# Editing a nanobody against a nuclear transport factor 2 family protein

The target is a nuclear transport factor 2 family protein from Bacillales, possibly a single domain of it.

Target sequence: MENITDSFHWSIIGKKSIQGKEKFVENLKQMKNSKVTELNIRNIITHGNTGSVNGTIILGNKKSYAFCDVYNFTSASKKSKIKELTSYVIEIS

Starting nanobody, numbered sequentially rather than by an antibody scheme: QVQLVESGGALVQPGGSLRLSCAASGFDLFLAYVRWYRQAPGKEREWVAGMGALGLYTSYEDSVKGRFTISRDDARNTVYLQMNSLKPEDTAVYYCNVNLRRNYWGQGTQVTVSS

A model of the two together, with the target as the first chain:
Amino acid sequence: MENITDSFHWSIIGKKSIQGKEKFVENLKQMKNSKVTELNIRNIITHGNTGSVNGTIILGNKKSYAFCDVYNFTSASKKSKIKELTSYVIEIS
Amino acid sequence: QVQLVESGGALVQPGGSLRLSCAASGFDLFLAYVRWYRQAPGKEREWVAGMGALGLYTSYEDSVKGRFTISRDDARNTVYLQMNSLKPEDTAVYYCNVNLRRNYWGQGTQVTVSS
């Protein structure tokens, strides 16, 4: 978790938000109980202090989701940390 | 243009340790999702470990949890698989994988665990 700031904020639009590195780590542990059977990445885009990844994910219960994650970094350098993640997740089947 | 090259496979004794490397070119690992798979003789290729963007999310197959660790070095555009407490059933060709519109695979590196 060296890649995120102490004040890291994760917004899952329309669902929940998580403030701080410790709560983020706690939430990731809970998500490990969901089995991902397929992950397809369409685009990886970076410009300045911003990055985005979109694609689709299929879970073990065969539900599929489209997602778009938008990252904001402390700087444009590769040594920068993520200070914010905004996730858009839409069930598609 | 996307290329993945695995290295570090070797013959080791049970209980030993080994670190595999996956050097990536043609894309930046920074936000990519990278996975390790393995294939034992006569068996289907199976998922071993995965790492999401910037290393924020890691996951492992149950049989390797606590023994294997995936990590990354963004400056070298390289992903690693540290394998500890190796068992004969870990014997396989290990492949790294990136899905970016399609699946890309390396050529694999052989790990053999034998006394």

All structures and binding outcomes here are computed predictions, and none has been measured.

1. Ala53→Leu edits a CDR2 residue that only grazes the target's Tyr71. Versus the starting design, this variant is predicted to bind about equally well. The leucine brushes the target's Asp69 and Tyr71 without settling against either, so the added bulk probably buries little surface. The starting design remains the current lead.

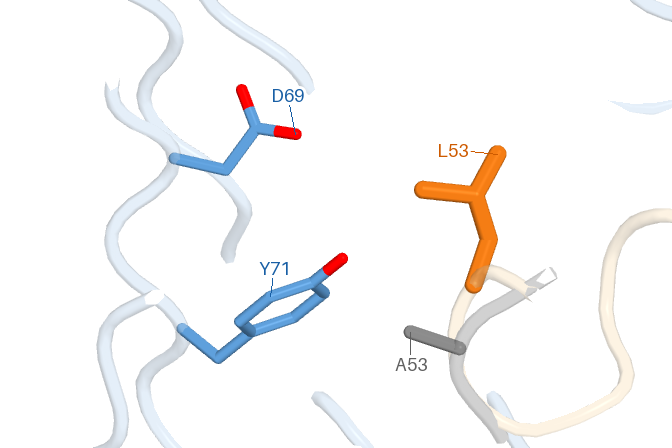
Ala53→Leu beside the target's Asp69 and Tyr71, with the old side chain in gray, the new one in orange and target residues in blue. The close-ups each come from a single predicted structure, whose polar contacts are dashed; the discussion ignores those that don't recur across predictions.

2. Ala32→Leu changes a CDR1 residue in faint contact with Ile44, on a target strand. Incorporating it is predicted to boost affinity greatly. Leu32 rests against the target's Ile41 and Ile44, and the pose shifts, bringing binder Trp47, Leu54 and Leu56 onto target Lys35, Ile4 and Trp10, respectively. The leucine likely covers hydrophobic surface that alanine is too short to reach, and the new seating may add to the gain. This variant becomes the current lead.

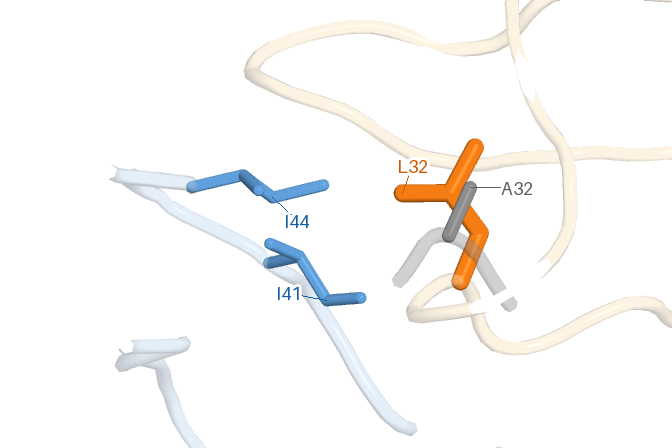
Ala32→Leu with the target's Ile41 and Ile44.

3. Tyr33→Thr replaces a CDR1 ring that lies against the target's Leu39. The binder with this edit is predicted to underperform the current lead by a wide margin. Thr33 touches both Leu39 and Ile41 of the target, but binder Trp47 and Ser59 lose their packing with target Lys35, and binder Asn99 loses its hydrogen bond to target Asn40. Tyrosine's ring may support the surrounding interface in a way that threonine cannot. Tyr33 stays.

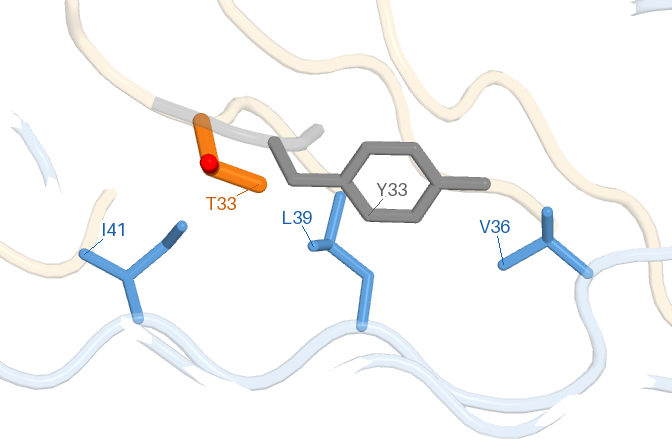
Tyr33→Thr near the target's Val36, Leu39 and Ile41.

4. Leu56→Val shortens a CDR2 side chain that nestles among the target's Trp10, Phe24 and Leu85. Versus the current lead, the variant is expected to bind worse. Valine keeps the two aromatic partners but no longer reaches Leu85. It is just as nonpolar in character, so the likely problem is a pocket left partly empty. Leu56 is retained.

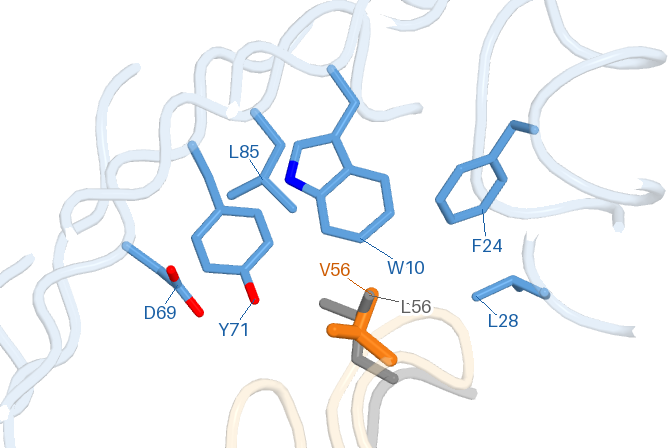
Leu56→Val among target residues including Trp10, Phe24 and Leu85.

5. Phe30→Ile/Gly55→Ala edits two loops. In CDR1, Phe30 contacts the target's Asn3, Phe73 and Ile82, while in CDR2, Gly55 skims the target's Leu28. Incorporating the pair is predicted to reduce affinity. Ile30 holds only Phe73, and Ala55 makes light contact with the target's Met1 and Leu28. A salt bridge from binder Asp62 to target Lys35 also disappears. Either edit could be responsible, and neither is kept.

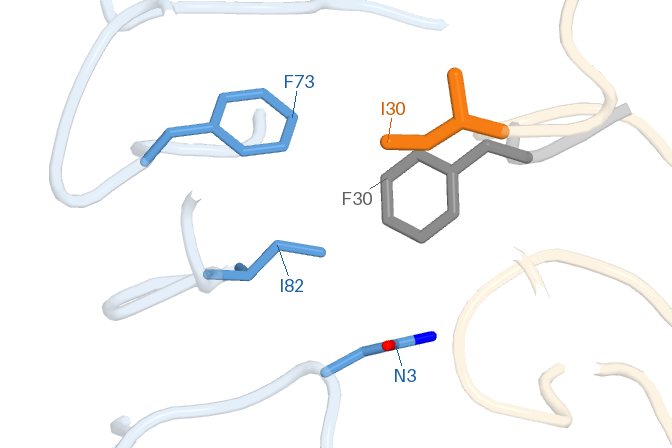
Phe30→Ile with the target's Asn3, Phe73 and Ile82.

6. Arg35→Ile/Leu54→Asp alters a CDR1 arginine that lightly touches the target from Thr37 to Asn40, and a CDR2 leucine seated against the target's Ile4, Phe24 and Ile82. The binder with both edits is predicted to fall far short of the current lead. No reliable binding arrangement emerges, so there are no new contacts to read. Burying a carboxylate among nonpolar groups is costly, which makes Asp54 a plausible cause, although losing the arginine may matter too. Both edits are dropped.

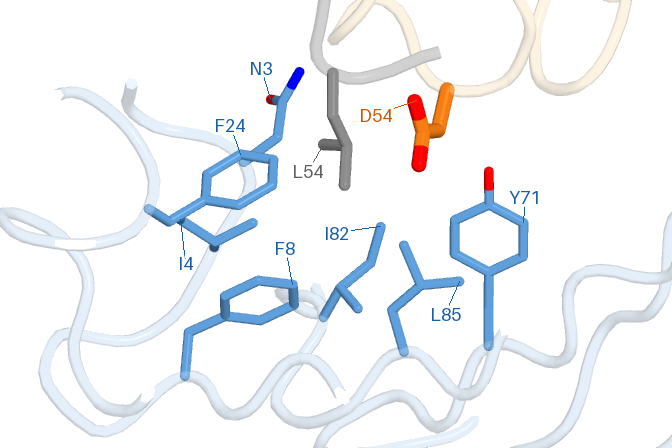
Leu54→Asp, laid onto the earlier design's pose, among target residues including Ile4, Phe24 and Ile82.

7. Leu54→Arg/Tyr57→Val changes that same leucine and a CDR2 tyrosine that contacts the target's Leu39 and Ile57 and hydrogen-bonds to its Asp69. Versus the current lead, the pair is predicted to bind about as well. The pose shifts. Arg54 lies along the target's Asn3 and Ile82, hydrogen-bonding through its own backbone to Asn3 and also to the backbone of target Lys78 and Ser80. Val57 merely grazes target Leu28. Binder Asp28 gains a salt bridge to target Lys78, while packing with the target's Lys35 and Trp10 is lost. One set of interactions seems to pay for another, and the current lead is unchanged.

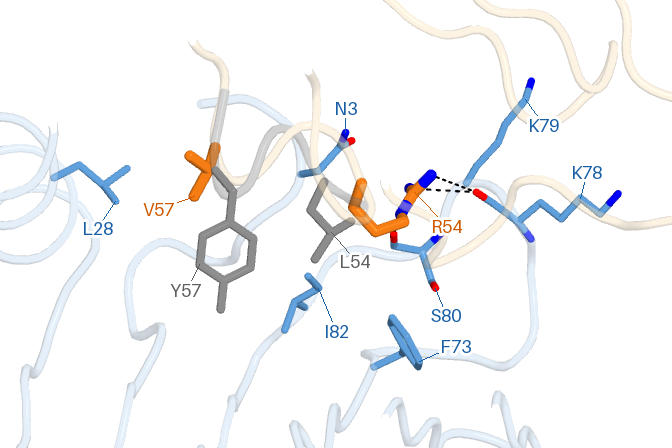
Leu54→Arg/Tyr57→Val, with the old binder laid onto the new pose, near target residues including Asn3, Leu28, Lys78, Ser80 and Ile82.

8. Phe30→Tyr adds a hydroxyl to the ring that sits against the target's Asn3, Phe73 and Ile82. Incorporating it is expected to lower affinity. Tyr30 leaves those partners for the target's Lys78, and the binder shifts. Although its Asp28 gains a salt bridge to that lysine, its Leu54 comes away from target Ile4 and Phe24, and its Trp47 from target Lys35. The hydroxyl may be hard to accommodate in this largely nonpolar spot, and the edit is not kept.

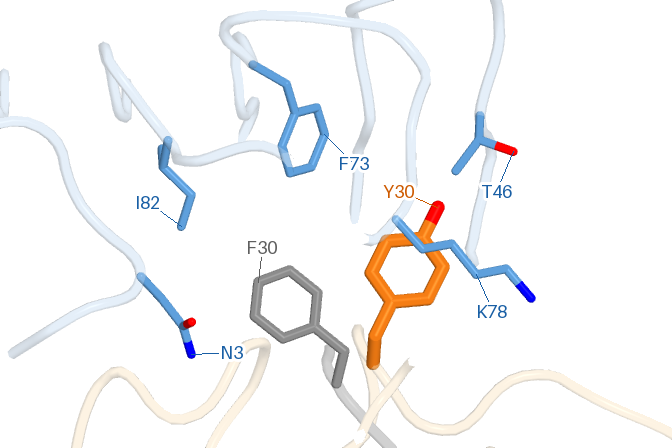
Phe30→Tyr near target residues including Phe73, Lys78 and Ile82.

9. Phe30→His puts a smaller, polar ring at the same site by the target's Asn3, Phe73 and Ile82. The binder with this edit is predicted to underperform the current lead. His30 retains only Phe73. The pose again shifts, gaining the salt bridge to target Lys78 while giving up the same Leu54 and Trp47 contacts on the binder. Together with the tyrosine result, this suggests that position 30 prefers a nonpolar side chain. Phe30 stays.

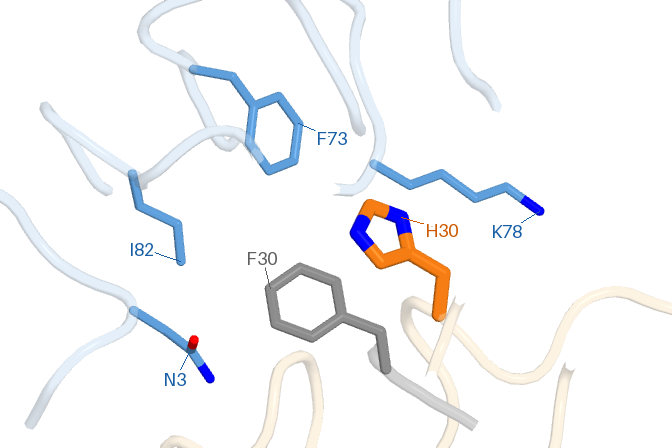
Phe30→His with the target's Asn3, Phe73, Lys78 and Ile82.

10. Asn99→Ile replaces a CDR3 residue that rests on the target's Asn40 and hydrogen-bonds to it. Versus the current lead, the variant is predicted to bind far worse, and it cannot be placed on the target with confidence. Isoleucine has no side-chain hydrogen-bonding group, and its branching next to the backbone may also disturb the loop. Without a dependable structure, these remain guesses. Asn99 is retained.

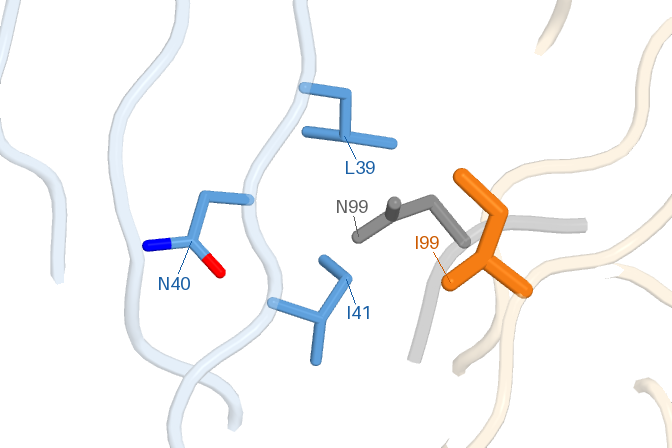
Asn99→Ile beside the target's Leu39, Asn40 and Ile41.

11. Leu31→Val/Arg35→Lys makes two conservative edits in CDR1. Leu31 sits against Ile44, Val53 and Tyr71 on the target's strands, and Arg35 skims the target from Thr37 to Asn40. Incorporating both is predicted to reduce affinity sharply. Neither new residue holds a consistent contact, and the binder loses polar links to the target's Lys35, Val36 and Asn40. Valine may be too short for the hydrophobic patch, or lysine may be a poor substitute for arginine's broad guanidinium group. The pair is discarded.

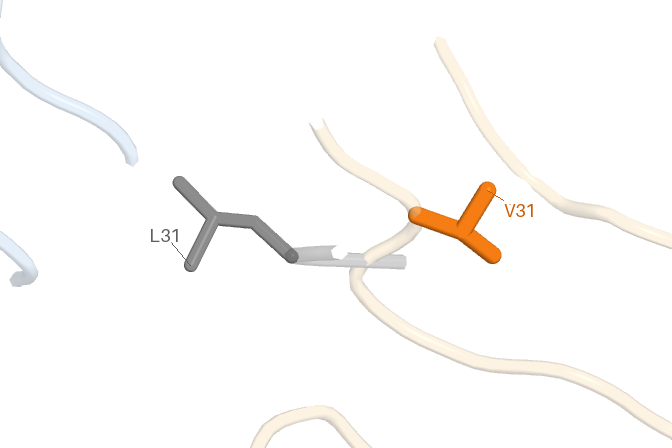
Leu31→Val, with the old binder laid onto the new pose and no target residue close enough to be drawn.

12. Leu56→Trp enlarges the side chain that lies among the target's Trp10, Phe24 and Leu85. The binder with this edit is expected to bind less tightly than the current lead. Trp56 spreads over the target's Met1, Asn3, Ile4, Phe24, Leu28, Tyr71, Ile82 and Leu85, with a hydrogen bond to Asn3, but misses Trp10. The pose shifts, and binder Trp47, Leu54 and Tyr57 lose their packing with target Lys35, Phe24 and Leu39, respectively. The large ring appears to win its contacts at its neighbors' expense. With valine apparently too small and tryptophan too large, Leu56 stays.

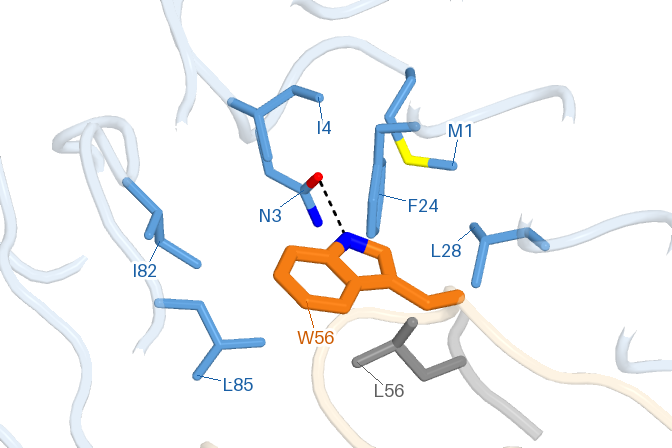
Leu56→Trp, with the old binder laid onto the new pose, among target residues including Asn3, Phe24, Leu28 and Leu85.

13. Tyr33→Met/Arg35→Asn changes the ring that covers the target's Leu39 and the arginine that brushes the same stretch of target. Versus the current lead, the pair is predicted to bind much worse. Met33 still meets Leu39, but Asn35 finds no stable partner. Binder Trp47 and Tyr57 lose their hold on target Lys35 and Leu39, and the hydrogen bond from binder Asp74 to target Asn3 breaks. The edits cannot be separated, but as with threonine, simply touching Leu39 seems insufficient. Neither is carried forward.

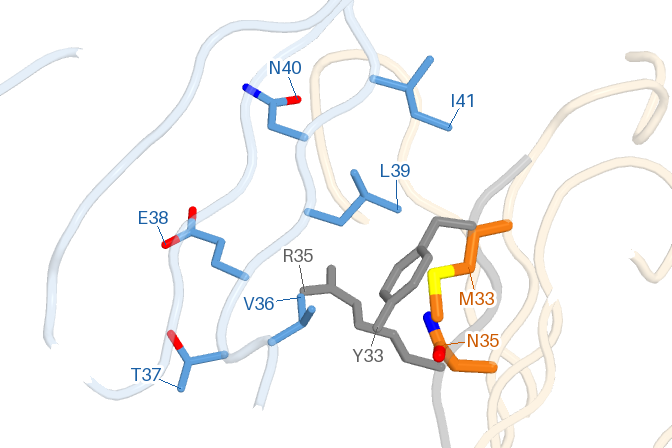
Tyr33→Met/Arg35→Asn alongside the target's Val36 through Ile41.

14. Phe30→Leu/Leu100→Glu edits the ring by the target's Asn3, Phe73 and Ile82, along with a CDR3 leucine that contacts the target's Ile41 and Ile44. Incorporating the pair is predicted to boost affinity. Leu30 keeps only Phe73, and Glu100 only Ile44. Binder Arg35 gains a hydrogen bond to the backbone of target Leu39, and binder Asp74 settles against target Asn3, while CDR3 loses hydrogen bonds to target Asn40 and Ile41. These mixed changes do not clearly explain the gain, and neither edit can claim it alone. Both join Leu32 in the current lead.

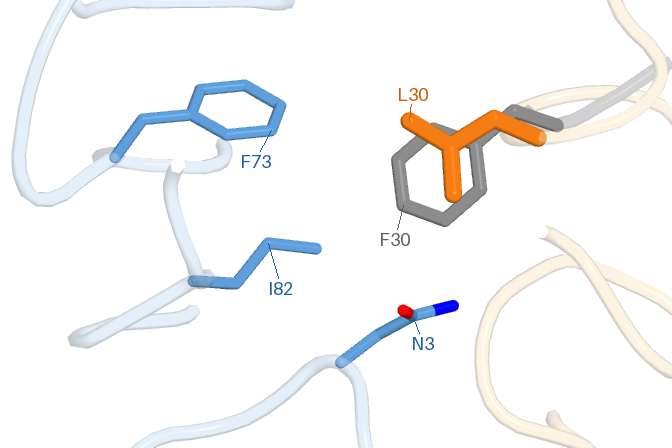
Phe30→Leu with the target's Asn3, Phe73 and Ile82.

15. Gly55→Leu adds a side chain where CDR2 passes lightly over Leu28, on a target helix. The binder with this edit is predicted to underperform the current lead. Leu55 presses against the target's Met1 and Leu28, so the contacts alone do not account for the loss. Glycine may permit a loop shape that other residues strain, which would also fit the earlier pair containing Ala55. Gly55 stays.

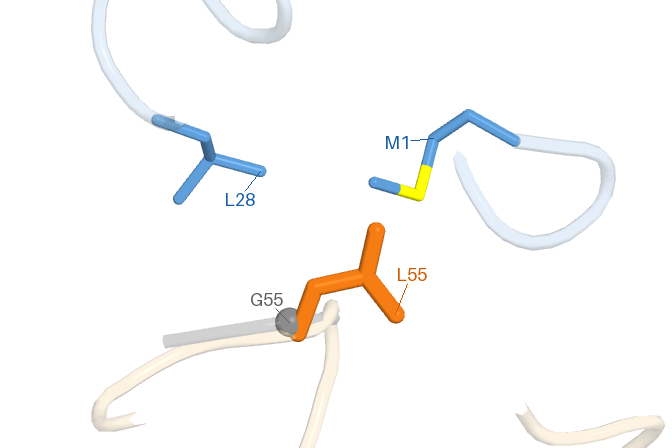
Gly55→Leu with the target's Met1 and Leu28.

16. Tyr33→Pro returns to the CDR1 residue lying on the target's Leu39. Versus the current lead, the variant is expected to bind far worse, and no trustworthy complex is obtained. Proline removes the aromatic ring, as threonine and methionine did. It also restricts the backbone and lacks an amide hydrogen, so it may distort the nanobody itself. The edit is dropped.

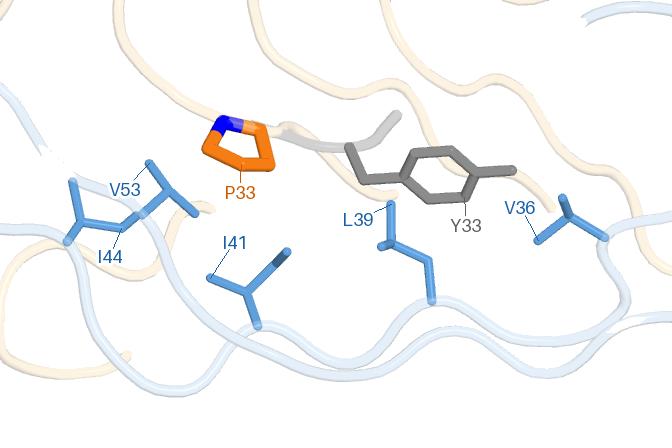
Tyr33→Pro near target residues including Val36, Leu39 and Ile41.

17. Leu31→Phe/Glu100→Leu enlarges the residue on the target's Ile44, Val53 and Tyr71, and restores leucine where Glu100 meets target Ile44. Incorporating both is predicted to reduce affinity greatly. Phe31 extends its reach to the target's Thr46, Gly51 and Phe73, and Leu100 regains target Ile41. However, the pose shifts: binder Leu30 leaves target Phe73, Ala53 leaves target Tyr71, and Arg35 loses its hydrogen bond to the target backbone. The ring may pry the binder out of position, though losing the glutamate could contribute. The current lead stands.

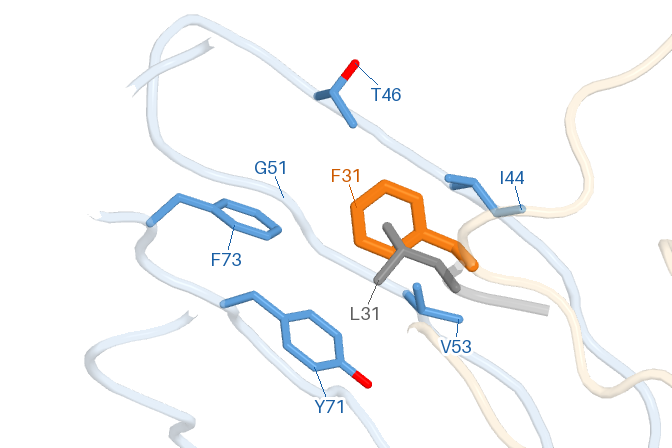
Leu31→Phe among target residues including Ile44, Val53, Tyr71 and Phe73.

18. Leu30→Phe/Leu31→Phe places adjacent rings in CDR1, where Leu30 touches the target's Phe73 and Leu31 its Ile44, Val53 and Tyr71. The binder with this pair is predicted to trail the current lead by a large margin. Phe30 recovers the target's Asn3 and Ile82, and Phe31 adds its Thr46 and Phe73, so lost contacts are not the explanation. Phe31 is common to this trial and the previous one, which points to crowding at that position. Each trial also reverses part of trial 14, however, so the case is not settled. Both leucines stay.

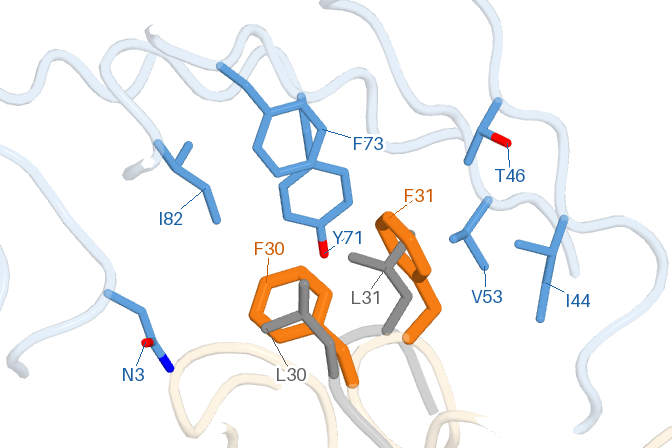
Leu30→Phe/Leu31→Phe near target residues including Ile44, Val53, Phe73 and Ile82.

19. Leu54→Thr alters the CDR2 residue now surrounded by the target's Ile4, Phe8, Phe24, Tyr71 and Ile82. Versus the current lead, the variant is predicted to bind far worse. Thr54 loses Phe8 and Ile82, and a new contact between binder Tyr33 and target Ile41 does not compensate. Threonine is probably too short and polar for this pocket. That reading fits the pair containing Asp54, whereas the long Arg54 still reaches Ile82 and finds hydrogen-bond partners. Leu54 is retained.

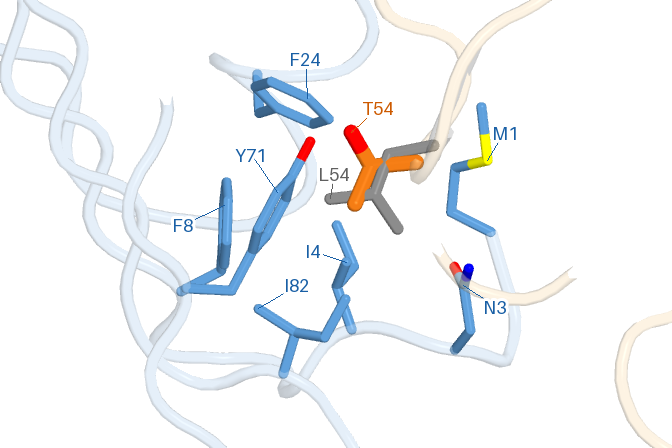
Leu54→Thr among target residues including Ile4, Phe8, Phe24, Tyr71 and Ile82.

The best design overall comes from trial 14 and carries Phe30→Leu/Ala32→Leu/Leu100→Glu. It is predicted to bind far better than the starting nanobody, with moderate confidence in the modelled interface.

Final sequence: QVQLVESGGALVQPGGSLRLSCAASGFDLLLLYVRWYRQAPGKEREWVAGMGALGLYTSYEDSVKGRFTISRDDARNTVYLQMNSLKPEDTAVYYCNVNERRNYWGQGTQVTVSS

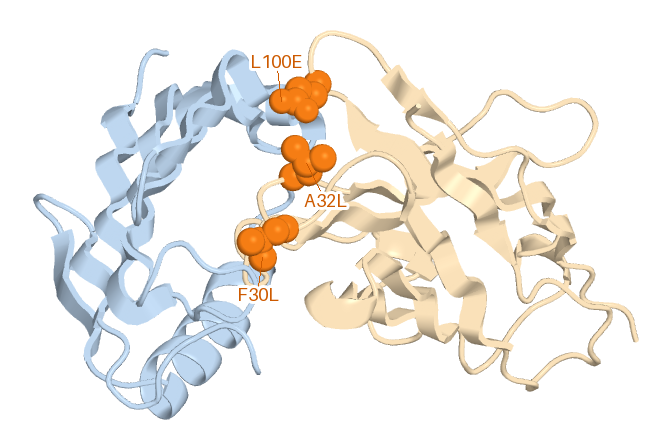
The whole final complex, with the target in pale blue, the binder in pale orange and the side chains that differ from the start as orange spheres.

Against this target, the predictions favor medium-sized hydrophobic side chains at two sites. In the binder's CDR1, leucines at 30, 31 and 32 cover the target's Ile44, Val53, Tyr71 and Phe73. Leu32 is the clearest single gain, while Leu30 is supported only in combination with Glu100. In CDR2, Leu54 fills the pocket around the target's Ile4, Phe8, Phe24 and Ile82, and Leu56 reaches its Trp10 and Leu85, with glycine preferred between them.

Around the target's Leu39, the predictions favor keeping the binder's Tyr33 and Asn99, even though the latter's hydrogen bond is absent from the final model. Binder Arg35 and Tyr57 supply hydrogen bonds to the target's Leu39 backbone and Asp69, though neither is tested alone. Binder Trp47 and Ser59 complete this edge against target Lys35.

The predictions disfavor polar rings at binder position 30, short polar residues at 54, valine or tryptophan at 56, and probably valine or phenylalanine at 31. A side chain that touches more of the target is often no improvement, especially when it displaces neighbors that already fit.